# Fitting a minibinder to an ArnR1-like winged helix domain

A histidine stands among the mostly nonpolar side chains of one helix in an ArnR1-like winged helix-turn-helix domain-containing protein from Thermocladium. Its ring offers both a surface to pack against and a hydrogen-bonding partner. This protein, possibly just one domain of it, was the target for a 79-residue minibinder.

Target: MQRNKIVSAMRLLNTIQQFSLRTGRDPYTRELLALLGSWGYGEGVLRFVEEMGLVERYRGNCSAGTRRKCLFNRLTEKGLEYMTHAGVMMNLLAPRNREALPH

Starting binder: SNKEMIRQLLEEFREAVRQQGPSSSKIASGARFLLILAGDKELAEEVMRFFKGLEKDGYLPPEVFKEIKSLYRSYFESQ

Backbone model:
């Protein structure tokens, strides 16, 4: 259970990063959840990363030329650090399925 | 809310260090992750006590612990 949330958060943060690289902007919540589908546990994982300060949320125009407001999701510096180190930690703790280290 | 997760990860980390002897860089990376995950100062202090223990047991060079301590201050004391 707990490890699934860590991995899901990694995937959510990576999705935000990839979106930003492709588009030059932060995704709003509906865009992000659509990309995640049922895969990332959407709202629960987003709350987790927001509460930990990995993502900042802010209001802005949903698109250029509209006054409709959306809630956008931006990676914080802490969120970037999480992505960098979470994978190392999970690899460190995981049993080696292919090769077990003898020591 | 992260308290049980952190304590479980610390126990698993201790066992991994005991069995595998991870490099200082992997230990430092794990410390950064655990401090990020802690979310509050009280739990982060528990993480720091764990890494101080690793230093005392010879699994963590003093200079790496100094780096981890600097990170702790950055996240919980200097902002």
């Amino acid at each position: 259970m707990q490890r699934n949330k860590i991995v899901s958060a990694m995937r959510l943060l990576n999705t935000i990063q990839q979106f930003s690289l492709r588009t030059g902007r932060d995704p709003y919540t509906r865009e992000l959840l659509a990309l995640l589908g049922s895969w990332g546990y959407g709202e629960g994982v987003l709350r987790f990363v927001e509460e930990m300060g990995l993502v900042e949320r802010y209001r802005g125009n949903c698109s250029a030329g509209t006054r409709r407001k959306c809630l956008f999701n931006r990676l914080t510096e802490k969120g970037l650090e999480y992505m960098t180190h979470a994978g190392v930690m999970m690899n460190l703790l995981a049993p080696r399925n292919r090769e077990a280290l003898p020591h | 809310s992260n308290k049980e997760m952190i304590r479980q990860l610390l126990e698993e980390f201790r066992e991994a260090v005991r069995q595998q002897g991870p490099s200082s860089s992997k230990i430092a990376s794990g410390a950064r992750f655990l401090l990020i995950l802690a979310g509050d100062k009280e739990l982060a202090e528990e993480v720091m006590r764990f890494f101080k223990g690793l230093e005392k047991d010879g699994y963590l060079p003093p200079e790496v612990f100094k780096e981890i301590k600097s990170l702790y201050r950055s996240y919980f004391e200097s902002q």

All the structures and binding effects described here were predicted by computation, and none was measured.

The starting binder used two helices. On helix 2, Ser29 hydrogen-bonded to that histidine, the target's His85, while Phe33 and Ile36 covered the surface nearby. On helix 1, Met5 and Phe13 made nonpolar contacts, and Glu12 formed a salt bridge with the target's Arg3. Each mutant was made from the running best and compared with it.

## 1. Q19M + I36Y

With Q19M + I36Y, the modelled interface deteriorated sharply, and the binder could not be placed reliably. Its Gln19 had only grazed the target's His103, whereas Ile36 had rested against the target's Lys78, Glu81 and Tyr82. A long aromatic side chain may not fit where compact isoleucine did, though the methionine could also have contributed. The starting design remained the running best.

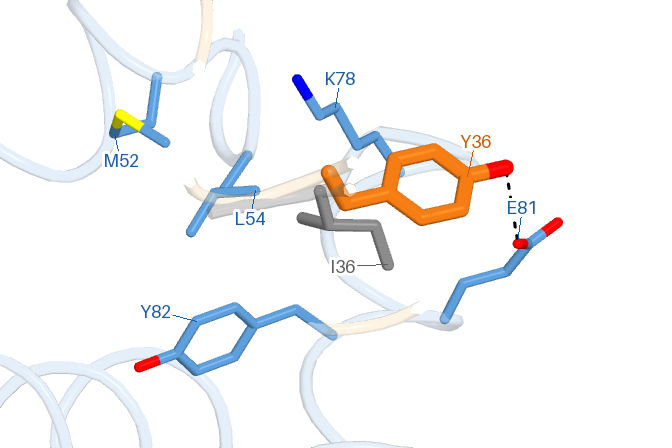
I36Y is shown with the old side chain in gray, the new one in orange, and target residues Met52, Leu54, Lys78, Glu81 and Tyr82 in blue. Only one of the repeated predictions is pictured each time, with dashes for its possible hydrogen bonds; the text goes by what most predictions agree on, which may be fewer bonds.

## 2. F13L + R32K

F13L + R32K made the modelled interaction stronger. Leu13 kept the phenylalanine's contacts with the target's Met89 and Leu92 and added Leu93. Lys32 lay against the target's His85 as arginine had, and the binder's Lys26 now reached the target's Leu92.

A branched aliphatic side chain may nest among methionine and leucines more easily than a flat ring does, but neither substitution was tested alone. Both were carried forward.

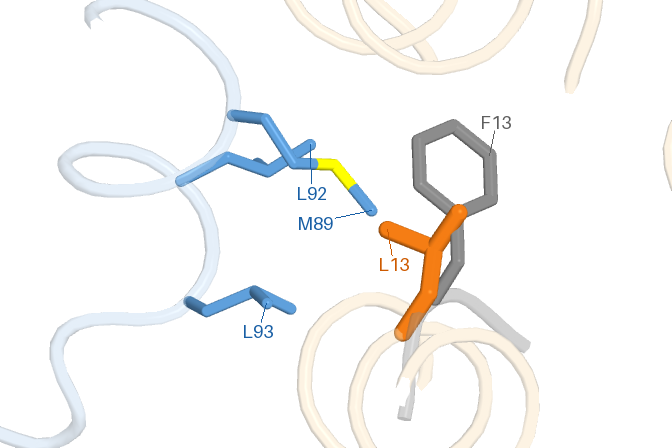
F13L beside the target's Met89, Leu92 and Leu93.

## 3. E12Q + F33V

The modelled interface was essentially unchanged by E12Q + F33V. Neutral Gln12 replaced the salt bridge to the target's Arg3 with a hydrogen bond. Val33 still met the target's Tyr82, His85, Ala86 and Met89, but fell short of Ile6.

Elsewhere, the binder's Asn2, Gln8 and Ala16 gained contacts, while its Met5 and Leu34 lost some. These shifts may have cancelled out. Neither substitution was kept.

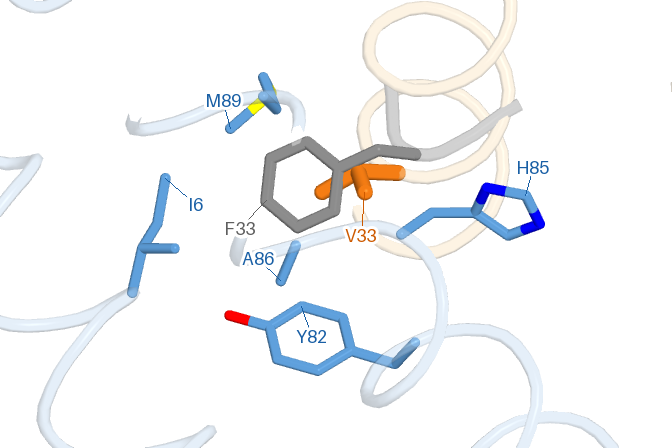
F33V with the target's Ile6, Tyr82, His85, Ala86 and Met89.

## 4. F33L

F33L on its own improved the modelled interface. Leucine gave up the ring's contact with the target's Ile6 but held on to Tyr82, His85, Ala86 and Met89. The binder's Gln8 also settled against the target's Gln2.

Ala86, with its tiny side chain, leaves a hollow among larger target residues. Leucine plausibly filled it with less crowding than phenylalanine, and reaching Ile6 was evidently dispensable. This mutant became the running best.

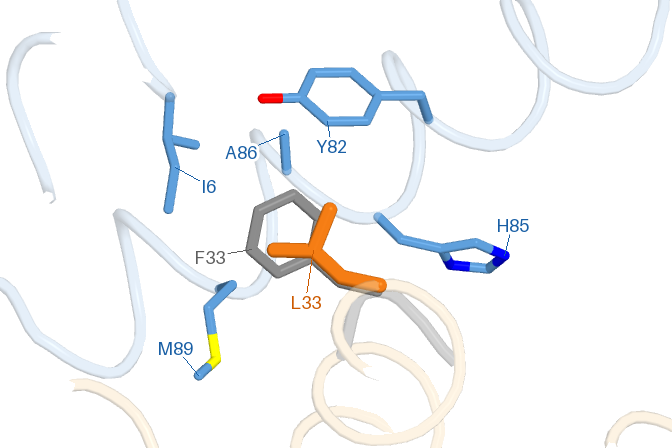
F33L among the target's Ile6, Tyr82, His85, Ala86 and Met89.

## 5. Q8G + L9F + K26I

After Q8G + L9F + K26I, the modelled interaction was far weaker, with no dependable binding arrangement. The binder's Gln8 had touched the target's Gln2, and Leu9 had brushed Ile6, Met89 and Leu93. Lys26 had lain across the target's Val88 and Leu92 and hydrogen-bonded to Asn91.

Each substitution carried a risk: glycine destabilizes helices, phenylalanine needs room, and isoleucine lacks lysine's reach and polar tip. Their effects could not be separated, and all were dropped.

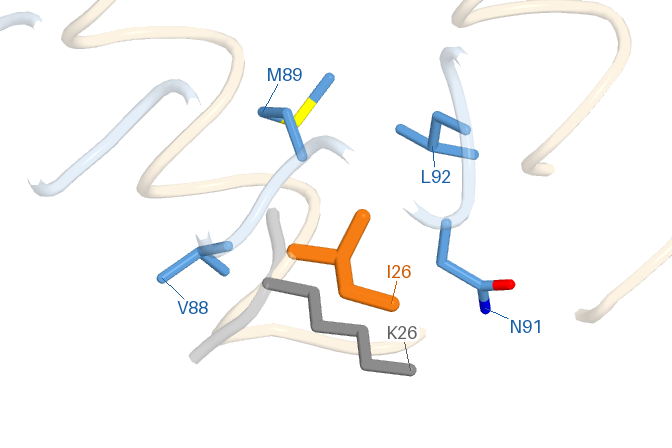
K26I near the target's Val88, Met89, Asn91 and Leu92.

## 6. E63S

E63S left the modelled interaction about where it was. Position 63 sat on the binder's helix 4, where neither glutamate nor serine made lasting contact with the target. Removing a charge so far from the site had little to act on, and the running best kept Glu63.

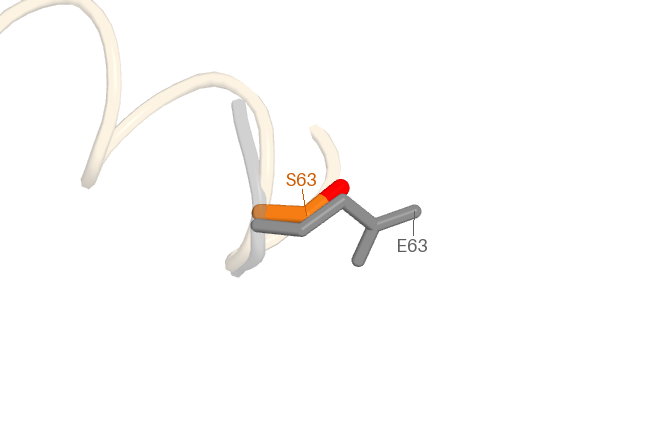
E63S, with no target residue close enough to be drawn.

## 7. L34F + I36K

A large deterioration of the modelled interface followed L34F + I36K, and no convincing complex emerged. The binder's Leu34 had lightly touched the target's Met89, while Ile36 had covered Lys78, Glu81 and Tyr82.

Lysine might seem a natural partner for the target's Glu81, but it would also bring positive charge near Lys78 and sacrifice compact nonpolar packing. Phenylalanine at 34 may have been too bulky as well. The pair was discarded.

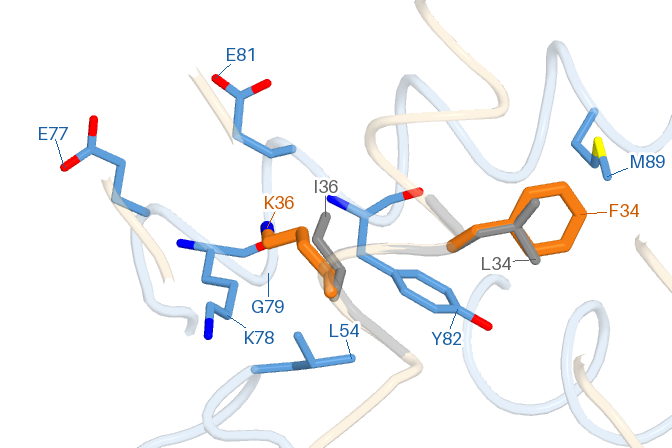
I36K and L34F, laid onto the earlier design's pose, with target residues including Lys78, Glu81, Tyr82 and Met89.

## 8. N2Y + A16V

N2Y + A16V weakened the modelled interaction greatly. Tyr2 packed against the target's Phe48 and Met52, which asparagine had only skimmed, and Val16 made firmer contact with the target's Leu92. Meanwhile, the binder's Leu37 lost its hold on the target's Met52.

The tyrosine may have displaced Leu37, although the contacts hardly explain so large a decline. Added contact did not guarantee a better design, and the running best stood.

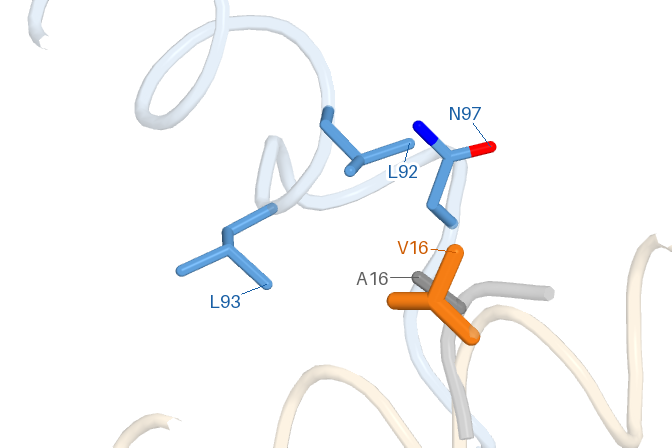
A16V next to the target's Leu92, Leu93 and Asn97.

## 9. Q19R + L33F

The modelled interface deteriorated with Q19R + L33F. Arg19 just reached the target's Leu93 and Ala94, where glutamine had made no lasting contact. The restored Phe33 regained the target's Ile6, but the binder's Gln8 came away from the target's Gln2.

This reversed the contact changes of mutant 4, suggesting that the ring was the main cost, though arginine may have played a part. Neither was retained.

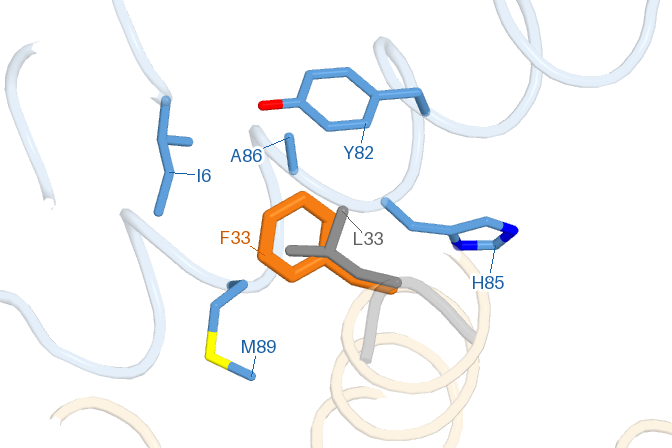
L33F with the target's Ile6, Tyr82, His85, Ala86 and Met89.

## 10. Q8E + L33F + L34K

Q8E + L33F + L34K gave a much weaker modelled interaction and left the binder's position uncertain. Besides returning the ring to position 33, it put charges where Gln8 had met the target's Gln2 and where Leu34 had grazed Met89.

Earlier designs had docked with Phe33, so the new charges were likelier suspects. Lysine at 34 may have been particularly costly if it was buried without a partner. The mutant was set aside.

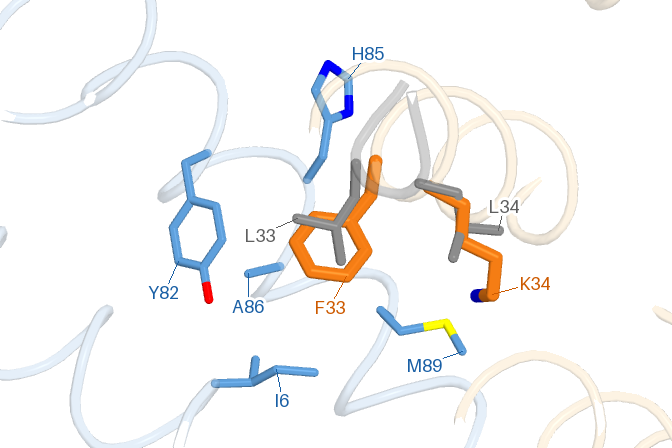
L33F and L34K near the target's Ile6, Tyr82, His85, Ala86 and Met89.

## 11. L13P + K32R

With L13P + K32R, the modelled interface deteriorated severely, and no reliable docking was found. The binder's Leu13 had packed against the target's Met89 and Leu92, and Lys32 against His85.

Arginine at 32 had been accommodated in the starting design, which points toward the proline. Lacking a backbone amide hydrogen, it probably disrupted helix 1 as well as removing leucine's packing. The running best was unchanged.

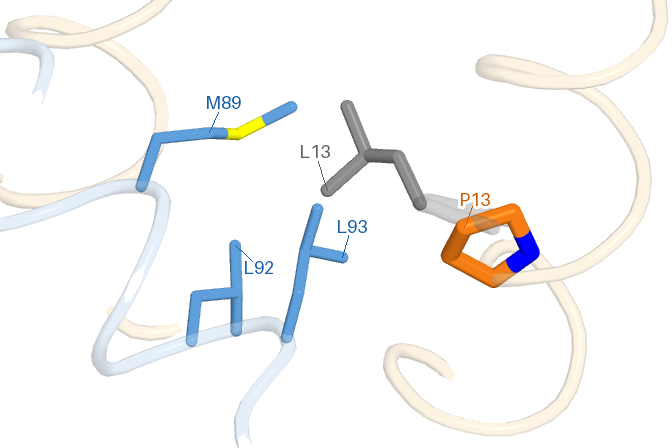
L13P, laid onto the earlier design's pose, beside the target's Met89, Leu92 and Leu93.

## 12. A16V + G21P + L60I

The modelled interaction got stronger with A16V + G21P + L60I. Val16 only brushed the target's Leu92 and Leu93, as alanine had, and loop positions 21 and 60 made no lasting target contact before or after. The binder even lost Leu13's contact with the target's Leu92 and Lys26's hydrogen bond to Asn91.

The contacts do not explain the gain. Proline may have stiffened a flexible loop, but no substitution was isolated. All three entered the running best, showing that Val16, also present in mutant 8, could be tolerated.

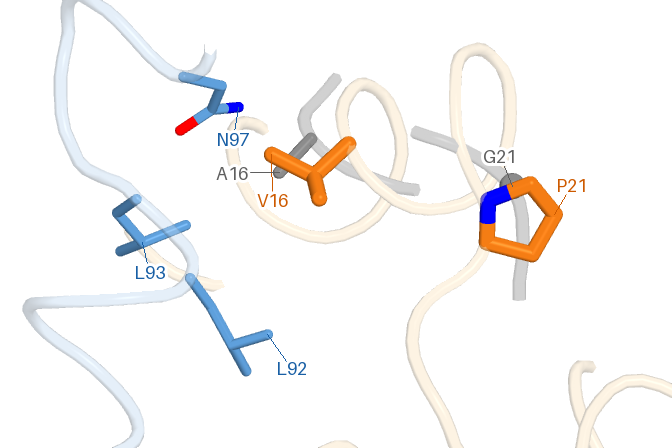
A16V and G21P with the target's Leu92, Leu93 and Asn97.

## 13. V16N + L33V

V16N + L33V made the modelled interaction weaker. Asn16 hydrogen-bonded to the backbone of the target's Leu92 and touched Arg96, but the shorter Val33 no longer reached the target's Ala86. The binder's Asn2, Leu9 and Leu13 gained contacts, while its Met5, Lys26 and Leu37 lost some.

Valine may have underfilled the hollow compared with leucine, and asparagine is a poor helix former. Whichever mattered more, the new hydrogen bond did not compensate, and both were dropped.

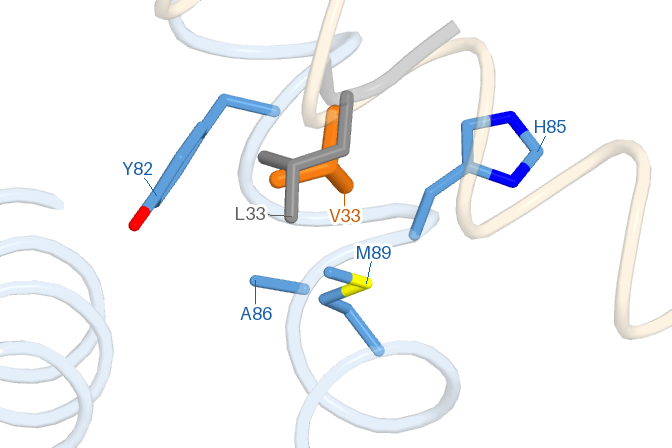
L33V facing the target's Tyr82, His85, Ala86 and Met89.

## 14. L34I

L34I alone caused a steep deterioration of the modelled interface. Leucine had packed on the target's Met89, but isoleucine made no lasting target contact. The binder's Pro22, Lys26 and Leu33 also lost contact with the target's Leu92, Val88 and His85, respectively.

The two side chains are isomers, so shape mattered here. Branching closer to the backbone may have shifted helix 2 and loosened its neighbors. Leu34 stayed.

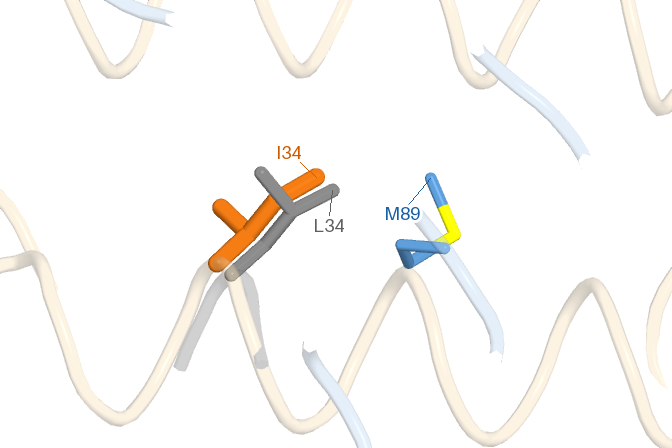
L34I beside the target's Met89.

## 15. M5Q + S29Y

The modelled interaction became far weaker with M5Q + S29Y, which yielded no trustworthy complex. The binder's Met5 had spanned the target's Gln2, Ile6 and Phe48. Ser29 had fitted against the target's His85 and Val88, hydrogen-bonding to the histidine.

Glutamine put a polar amide against a largely greasy patch, and tyrosine probably overfilled the space that serine had occupied. Either could have been responsible, and neither was kept.

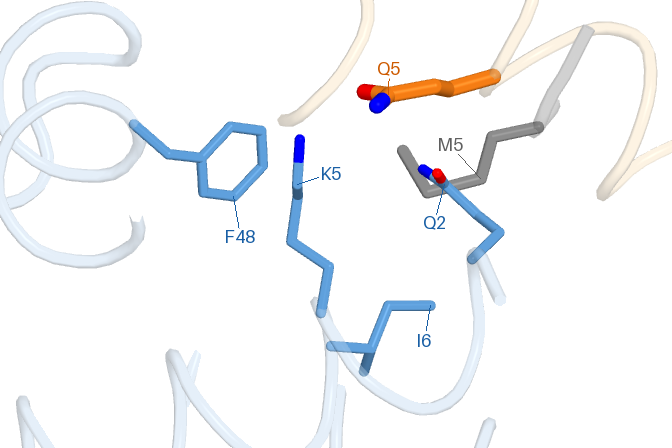
M5Q with the target's Gln2, Lys5, Ile6 and Phe48.

## 16. Q8M

Q8M made no appreciable difference to the modelled interface. Methionine lay against the target's Gln2 just as glutamine had, suggesting that this contact did not depend on the amide. The running best retained Gln8.

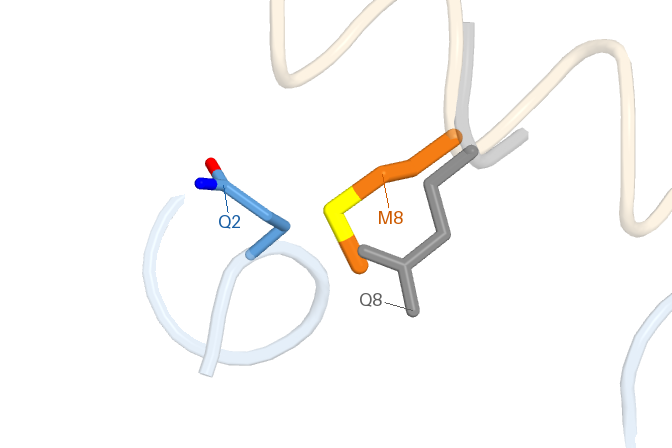
Q8M against the target's Gln2.

## 17. P22V + E42G

The modelled interaction held steady with P22V + E42G. In the binder's loop, Val22 took over proline's contact with the target's Leu92, so either small nonpolar side chain seemed adequate. Position 42, on helix 3, stayed clear of the target. The pair was not carried forward.

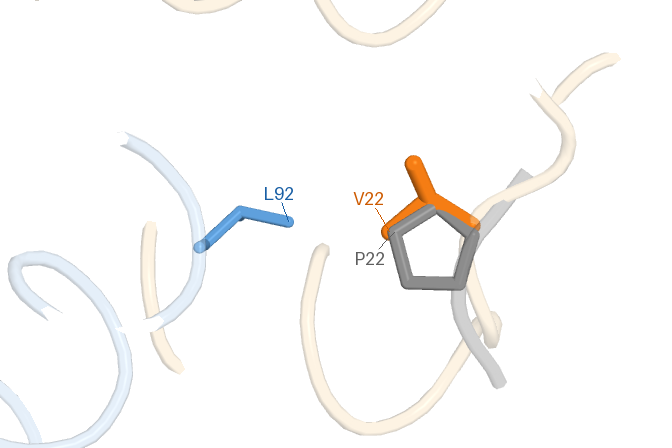
P22V next to the target's Leu92.

## 18. Q19R + P22V + K69E

Q19R + P22V + K69E left the modelled interface much the same. Val22 again met the target's Leu92, while binder positions 19 and 69 had no lasting target contact before or after. Arginine's apparent harmlessness here supported the idea that Phe33 had held back mutant 9. None of these substitutions was adopted.

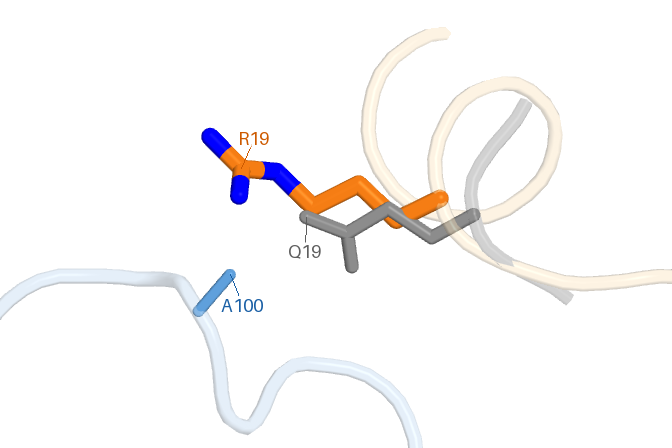
Q19R near the target's Ala100.

## The best design

The best design overall was mutant 12, carrying F13L + A16V + G21P + R32K + F33L + L60I. Its modelled interaction was far stronger than that of the starting binder, and its interface was predicted with confidence.

Final binder: SNKEMIRQLLEELREVVRQQPPSSSKIASGAKLLLILAGDKELAEEVMRFFKGLEKDGYIPPEVFKEIKSLYRSYFESQ

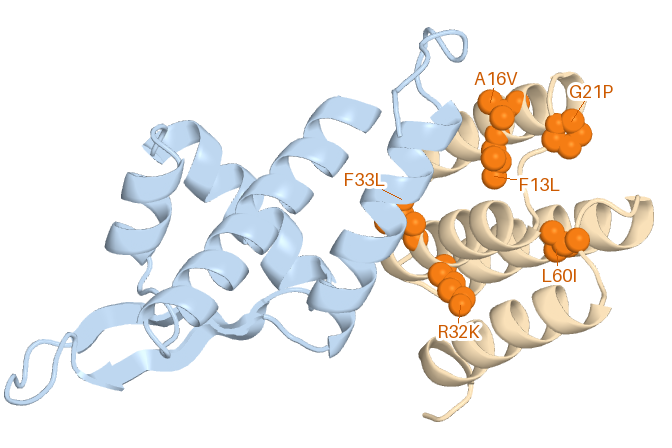
The whole final complex, with the target in pale blue, the binder in pale orange, and side chains that differ from the start as orange spheres.

## What this target wants

The predictions favored closely fitted aliphatic side chains on the binder's helix 2. The clearest preferences were leucine at 33, over the target's Tyr82, His85, Ala86 and Met89, and leucine at 34, against Met89. Ile36 covered the target's Lys78, Glu81 and Tyr82, and Leu37 met Met52 and Tyr82. Small, polar Ser29 hydrogen-bonded to His85, flanked by the long side chains of the binder's Lys26 and Lys32.

On helix 1, the favored design set nonpolar Met5 and Leu9 against the target's Ile6, with Met5 also reaching Phe48, and paired Glu12 with the target's Arg3. Leu13, Val16, Pro21, Lys32 and Ile60 arrived in groups, so their individual worth remained uncertain. Binder positions 8 and 22 accepted similarly sized replacements, and changes at 42, 63 and 69 seemed to matter little.

The predictions argued most directly against isoleucine at 34 and for leucine over phenylalanine at 33. With less certainty, because the substitutions came in combination, they disfavored aromatic rings at 2, 9, 29, 34 and 36, lysine at 34 or 36, a polar residue at 5, and proline or glycine within helix 1.